Side-chain edits in a minibinder against a PTS sugar transporter subunit IIB

The starting design is a 76-residue helical minibinder that rests its first, second and fourth helices against the PTS sugar transporter subunit IIB from Erysipelotrichaceae. All structures and binding outcomes described here are computed, with no affinity measurements behind them.

Target sequence: MRILLTCCMGMSTSLLVESMHQTAKKHHQEHQIWCIDQEQVEKEVQHCDVLLLGPQIRHTYKRLYKAYASFVPVIMIDAQAYGRLDGEMVLNQAMEAIRQYKENGNYLDFNEEEWKV

Starting design: GQKEIKELLEMVLERLKGINKEEFDDKMTYYMLKAKIANATKADLEELERIRKKMPILFSLMDQLMAAIMEERANN

Predicted starting complex, target first:
């Protein structure tokens, strides 16, 4: 699977991506996992199966969801998993989002009403 | 290499198992401050130093892990 993470350019996102790579290797899974700046999302989103947002850019969720949810699942990374570098949990989160998206089309149970301010 | 990355990651994960809620919140704050370092205020830099002093081994290991990851990616 092709798993794209976006956040502000922080050390912790790169560490989380490495934790996800090690989890994939442990389970003998081959995934493409990478992170980019928010400015590069438009160019990269067509090449991913899921778009994961880091908790530092939570304020961008509504905009990114409206822009890209018709193409791919757009999800917020669980904040505790992010902070603990829990690559297994984030990888499972990504895989579940892809599965639900294929079953439910462009929408998960999760909706934009939850993110209105 | 990959062996070094795996070893450093395991050491970091082990230390994260042992931290309490205050230390966890400080770790999250550390990452947020590091992300804004180019635009950091004096207060931000003082807070970064305060947090780093509380868990010097953890943050040293995280720095080493990041350096190892960046070196590996430069070779691929």
């Amino acid at each position: 699977m092709r798993i794209l993470l976006t956040c502000c350019m922080g050390m912790s996102t790169s560490l989380l991506v490495e934790s996800m790579h090690q989890t994939a290797k442990k389970h003998h899974q081959e995934h493409q996992i990478w992170c980019i700046d928010q400015e590069q999302v438009e160019k990269e989103v067509q090449h991913c199966d899921v778009l994961l947002l880091g908790p530092q850019i939570r304020h961008t969720y509504k905009r990114l969801y409206k822009a890209y949810a018709s193409f791919v699942p757009v999800i917020m990374i669980d904040a505790q998993a992010y902070g603990r570098l829990d690559g297994e949990m984030v990888l499972n989160q990504a895989m579940e989002a892809i599965r639900q998206y294929k079953e439910n089309g462009n929408y998960l149970d999760f909706n934009e009403e939850e993110w209105k301010v | 290499g990959q062996k070094e990355i795996k070893e450093l990651l395991e050491m970091v994960l082990e230390r994260l198992k042992g931290i309490n809620k205050e230390e966890f919140d400080d770790k999250m704050t550390y990452y947020m401050l590091k992300a804004k370092i180019a635009n950091a205020t004096k207060a931000d830099l003082e807070e970064l130093e305060r947090i780093r002093k509380k868990m010097p081994i953890l943050f040293s290991l995280m720095d080493q892990l990041m350096a190892a990851i960046m070196e590996e990616r430069a070779n691929n």

On binder helix 1, Gln2 hydrogen-bonds to target Lys25, Ile5 lies against Glu18, Leu9 meets Ser19 and Gln22, and Leu13 and Leu16 cover Leu85. Helix 2 sets Phe24, Lys27 and Met28 along the target stretch from Gln80 to Arg84, and Tyr31 against target Ser12. On helix 4, Met62, Leu65 and Met66 gather around target Leu15, while Ile69 touches target Glu18. Each trial edits the best design so far, called the baseline, and is compared with it. Edited residues always belong to the binder.

(1) Met62 to Leu is predicted to bind much more weakly. In the baseline this helix 4 methionine lies against target Leu15, whereas the edited binder has no reliable placement on the target. Both side chains are hydrophobic, so the site may need the reach and flexibility of an unbranched chain.

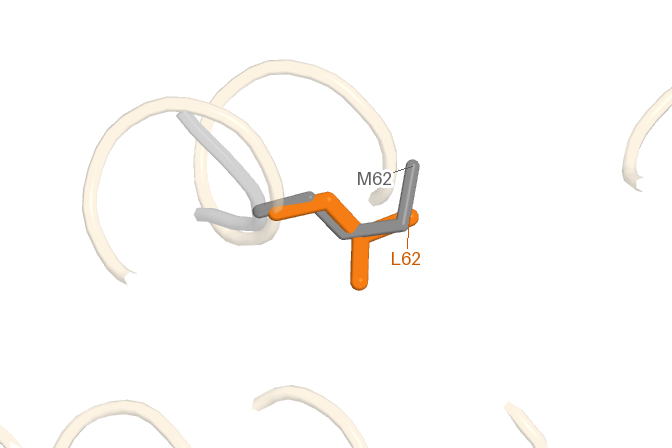
Met62 to Leu, with the old binder laid onto the new pose, the old side chain gray and the new one orange; target residues, blue in close-ups, are too distant to appear. Each close-up shows one of several predicted models, with close polar atoms joined by dashes; some don't hold up in repeat predictions, and the text doesn't count them.

(2) Arg73 to Leu is predicted to be very harmful. The arginine, late in helix 4, only grazes target Ser14 and Val17, yet replacing it leaves the binding mode uncertain. A long polar side chain may suit this edge of the interface, but such light contacts do not explain the size of the loss.

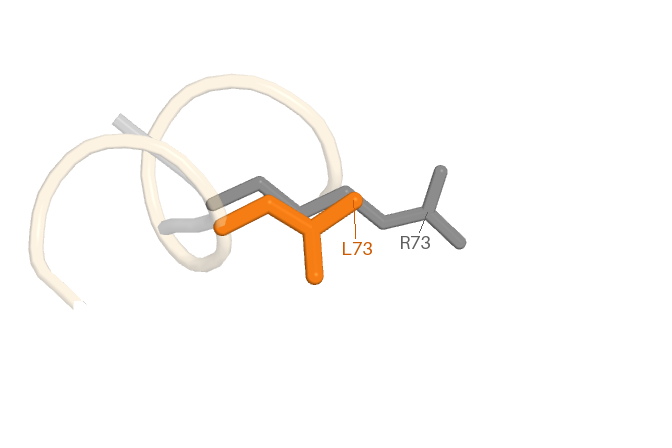
Arg73 to Leu, with the old binder laid onto the new pose and no target residue near enough to draw.

(3) Phe24 to Ser leaves predicted binding about the same, and the baseline stands. The ring on helix 2 covers target Gln80, Gly83 and Arg84, while serine makes no lasting contact. Binder Met28 gains a contact with target Gln56, and binder Tyr31 leaves target Ser12. The ring appears dispensable, perhaps because helix 2 can redistribute its contacts.

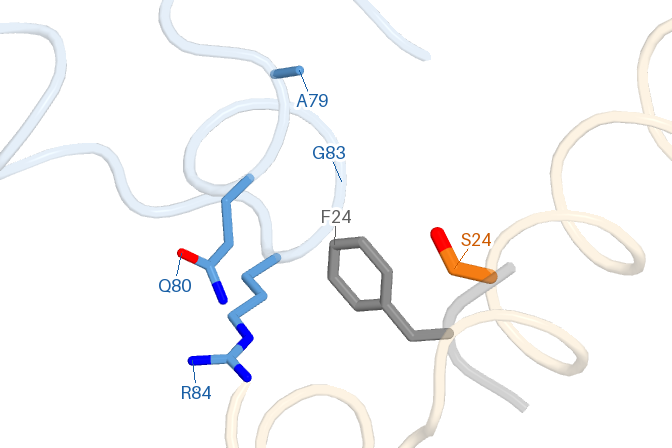
Phe24 to Ser, with target Ala79, Gln80, Gly83 and Arg84.

(4) Leu16 to Phe is predicted to be harmless, but brings no gain and is not kept. Both residues reach from helix 1 to target Arg84 and Leu85. The variant adds a backbone hydrogen bond to Arg84, and binder Met62 meets target Met11, so this baseline seems able to accommodate a ring without profiting from it.

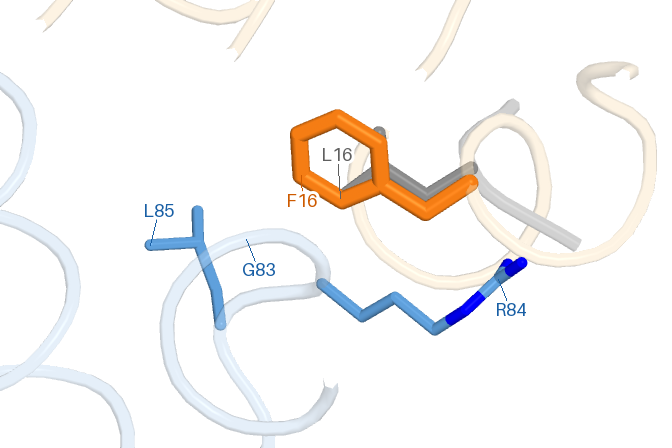
Leu16 to Phe, with target Gly83, Arg84 and Leu85.

(5) With Leu16 to Tyr, the design is predicted to bind more weakly. The leucine's packing against target Arg84 and Leu85 gives way to an uncertain pose. Since phenylalanine is tolerated in the same baseline, the likely difficulty is the added hydroxyl, which is costly to bury without a partner.

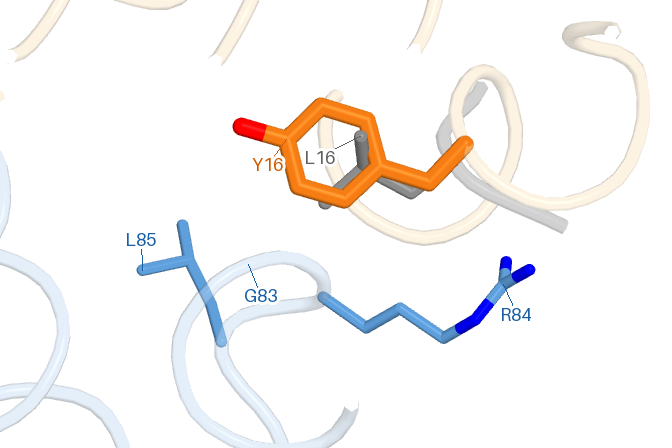
Leu16 to Tyr, with target Gly83, Arg84 and Leu85.

(6) Met66 to Tyr is predicted to bind much more tightly and becomes the baseline. The methionine on helix 4 touches target Met11, Ser14 and Leu15. Tyrosine keeps Met11 and Ser14, and binder Met62 now also reaches target Met11. A broad, rigid ring plausibly gives that flexible target side chain a better surface to settle against.

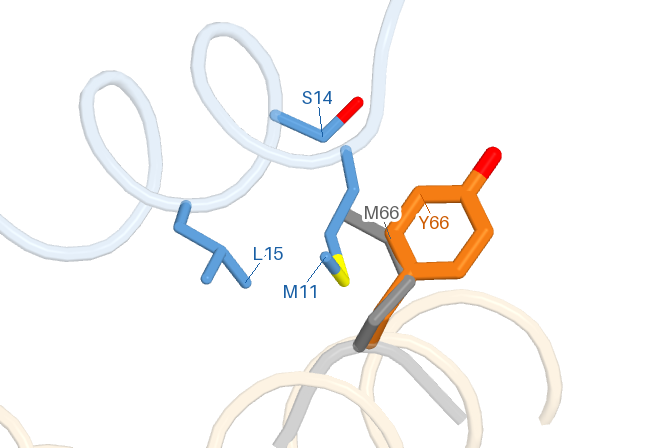
Met66 to Tyr, with target Met11, Ser14 and Leu15.

(7) Tyr31 to Pro is predicted to be very harmful. In the new baseline the tyrosine contacts target Ser12, Gln56 and Tyr82; with proline, no dependable complex emerges. Proline lacks the backbone amide hydrogen that a helix uses, so it probably distorts helix 2 as well as removing the ring.

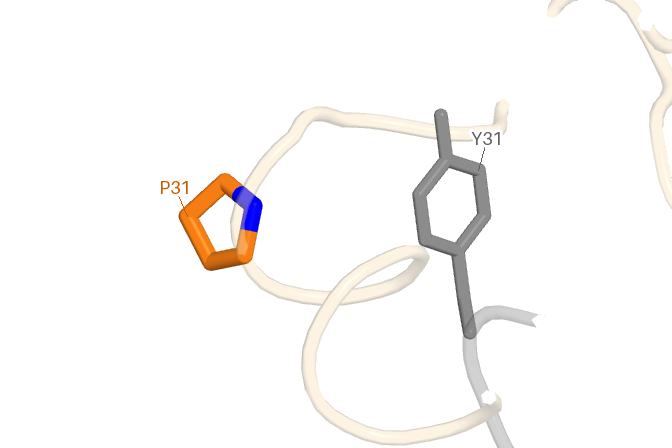
Tyr31 to Pro, with the old binder laid onto the new pose and no target residue within drawing range.

(8) Leu16 to Phe, now made alongside Tyr66, is predicted to bind much more weakly. Either residue contacts target Arg84 and Leu85 and makes a backbone hydrogen bond to Arg84. Elsewhere, binder Tyr30 gains target Met11 and binder Arg73 hydrogen-bonds to target Ser14, while binder Ala35 loses target Cys8. The local contacts do not explain the loss, although the distant changes suggest a shift in seating. An edit tolerated in one baseline, as in trial 4, need not transfer to another.

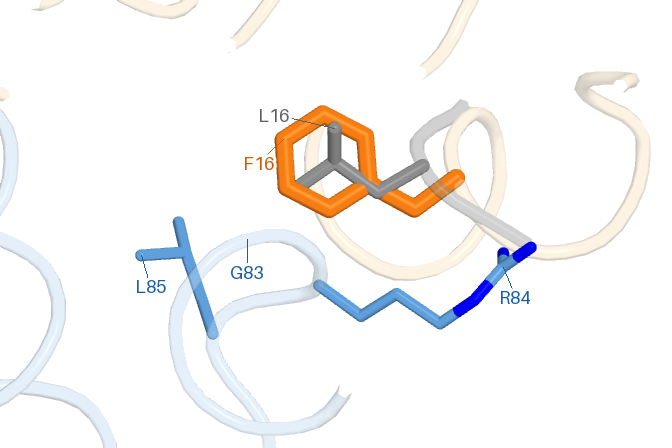
Leu16 to Phe, with target Gly83, Arg84 and Leu85.

(9) Ile5 to Phe and Lys17 to Asp together are predicted to be very harmful. On helix 1, Ile5 rests against target Glu18 and Lys17 brushes target Arg84, but the variant cannot be placed with confidence. The added bulk, the reversed charge or both could be responsible.

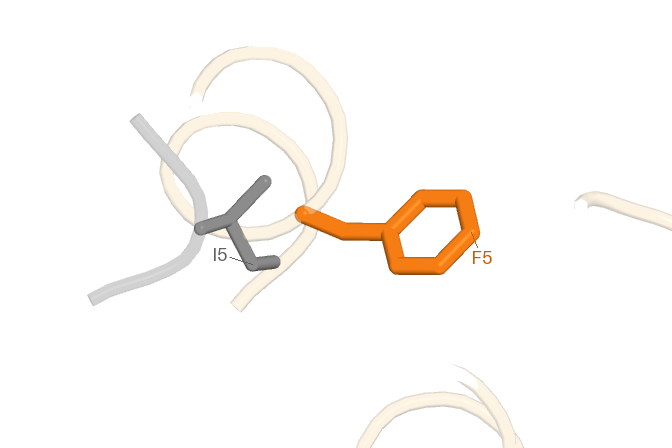
Ile5 to Phe, with the old binder laid onto the new pose and no target residue close enough to show.

(10) Glu46 to Ala is predicted to be harmless and is not carried forward. Neither residue makes a stable contact with the target, which suggests that the interface has little use for this charge on helix 3.

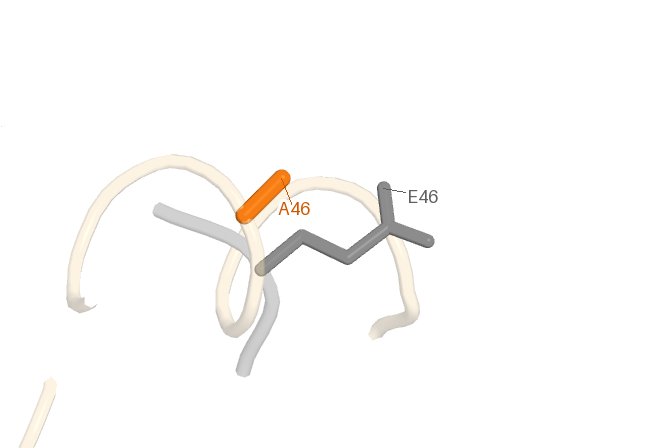
Glu46 to Ala, with no target residue near enough to draw.

(11) Glu4 to Arg combined with Leu48 to Met is predicted to be helpful, and both edits enter the baseline. These positions, on helices 1 and 3, have no persistent target contact before or after. Target Met11 gains a contact with binder Tyr31 and loses that with binder Met62. The effect may be indirect, through charge or helix packing, but the contacts do not explain it and neither edit can be credited alone.

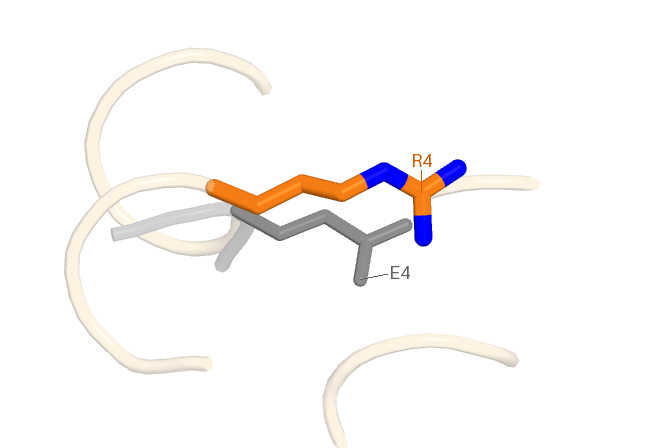
Glu4 to Arg, with no target residue within drawing range.

(12) Lys6 to Glu with Glu46 to Lys leaves predicted binding essentially unchanged, so neither is kept. Lys6 on helix 1 skims target Gln22, whereas glutamate forms a salt bridge with target Lys25. Position 46 remains out of contact. The new ion pair may add little because water competes well for charges at the rim of an interface.

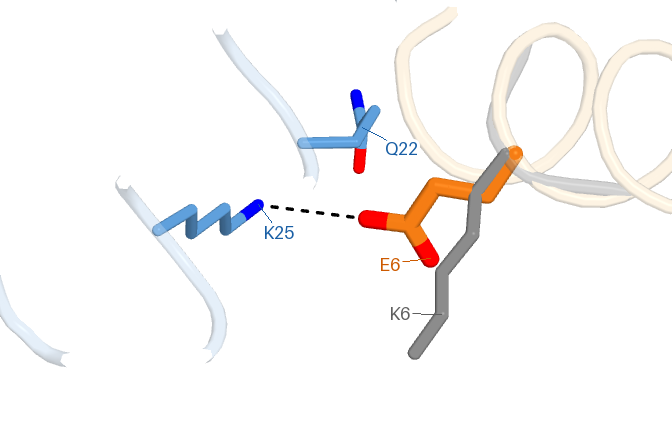
Lys6 to Glu, with target Gln22 and Lys25.

(13) Tyr31 to Val is predicted to bind more tightly and is carried forward. The tyrosine in this baseline lies against target Met9, Met11 and Ser12. Valine instead meets target Gln56, as binder Ala35 now does too. A compact side chain may let helix 2 settle against that target loop. The result also suggests that trial 7 reflects proline itself more than loss of the ring.

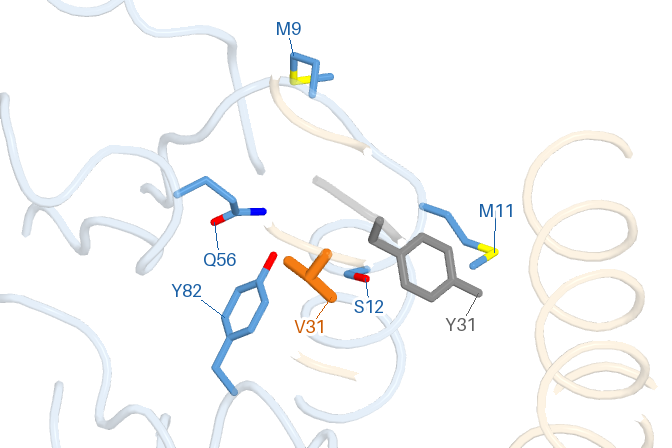
Tyr31 to Val, with target Met9, Met11, Ser12, Gln56 and Tyr82.

(14) Lys34 to Glu is predicted to be harmless, and the baseline stays as it is. The lysine on helix 2 has no regular partner on the target, while glutamate hydrogen-bonds to target Ser12 and the backbone of target Met11. Binder Val31 also gains target Tyr82. The cost of stripping water from the carboxylate may cancel the value of these bonds.

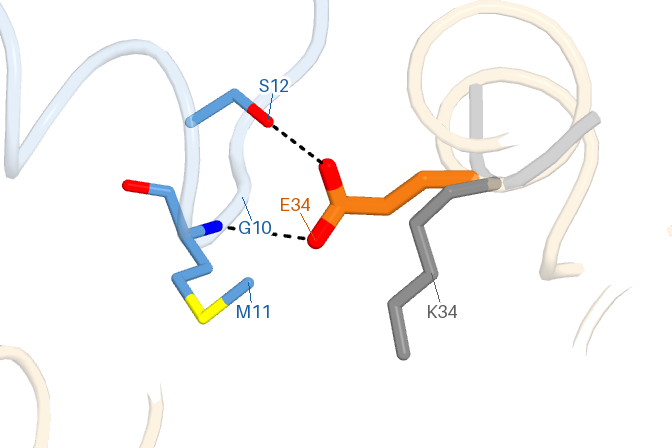
Lys34 to Glu, with target Gly10, Met11 and Ser12.

(15) With Val31 to Tyr and Lys34 to Glu, the design is predicted to bind more weakly. Position 31 trades target Gln56 for Ser12, Glu34 lies against target Gly10 and Met11 and hydrogen-bonds to the latter's backbone, and binder Tyr66 loses target Leu15. Because Glu34 alone is neutral, the restored tyrosine is the likelier cause, in agreement with trial 13.

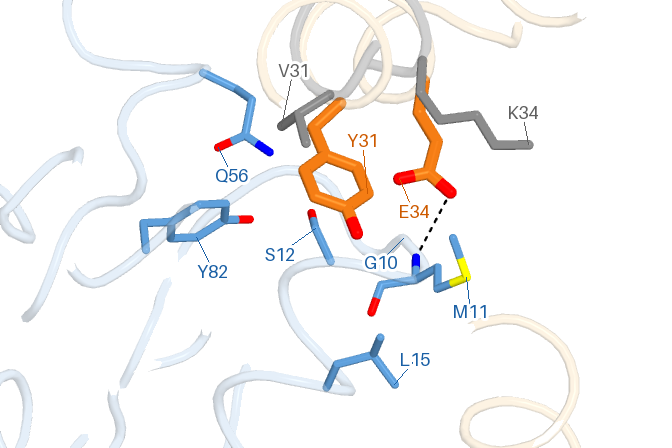
Val31 to Tyr and Lys34 to Glu, with target Gly10, Met11, Ser12, Leu15, Gln56 and Tyr82.

(16) Met28 to Glu together with Leu65 to Pro is predicted to be very harmful. Met28 lightly touches target Pro55, Tyr82 and Gly83, and Leu65 sits against target Leu15; the variant has no well-defined pose. Proline may disrupt helix 4, and glutamate may bring a charge into poorly hydrated surroundings, but the trial cannot separate these effects.

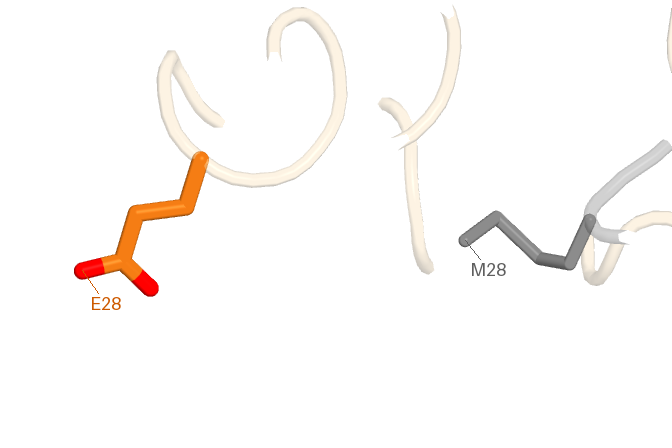
Met28 to Glu, with the old binder laid onto the new pose and no target residue close enough to show.

The best design overall is that of trial 13, which carries Glu4 to Arg, Tyr31 to Val, Leu48 to Met and Met66 to Tyr. It is predicted to bind much more tightly than the starting design, and its interface is modelled with confidence.

Final design: GQKRIKELLEMVLERLKGINKEEFDDKMTYVMLKAKIANATKADLEEMERIRKKMPILFSLMDQLYAAIMEERANN

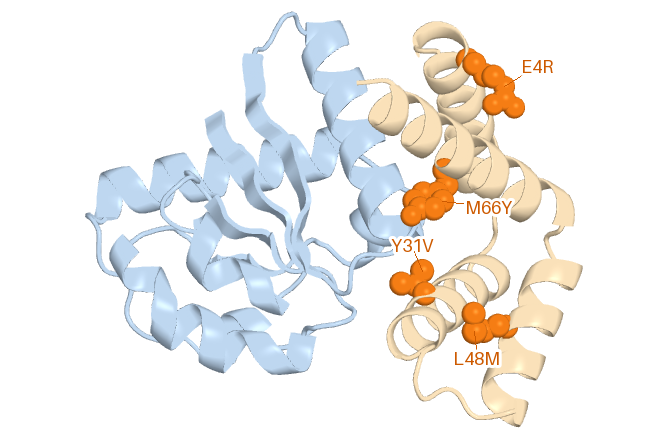
The whole final complex, with the target pale blue, the binder pale orange and the side chains that differ from the start as orange spheres.

Against this target, the predictions favor a hydrophobic face on helix 4 covering target Met11 and Leu15, with flexible methionine at binder position 62, leucine at 65 and tyrosine at 66. On helix 2 they favor compact valine at 31, which joins Met32 and Ala35 against target Gln56. On helix 1, aliphatic Ile5 and Leu9 follow the target helix around Glu18, while Leu13 and Leu16 cover target Leu85. Binder Arg73 is preferred to leucine, and Arg4 and Met48 are supported only as a pair.

The predictions disfavor proline in the contacting helices, leucine at 62, and Phe5 combined with Asp17. Aromatic residues at 16 are at best neutral. The ring at 24 and the charge at 46 appear dispensable where tested, and new polar contacts from positions 6 and 34 bring no predicted gain, which suggests that side-chain fit matters more at this site than additional hydrogen bonds or salt bridges.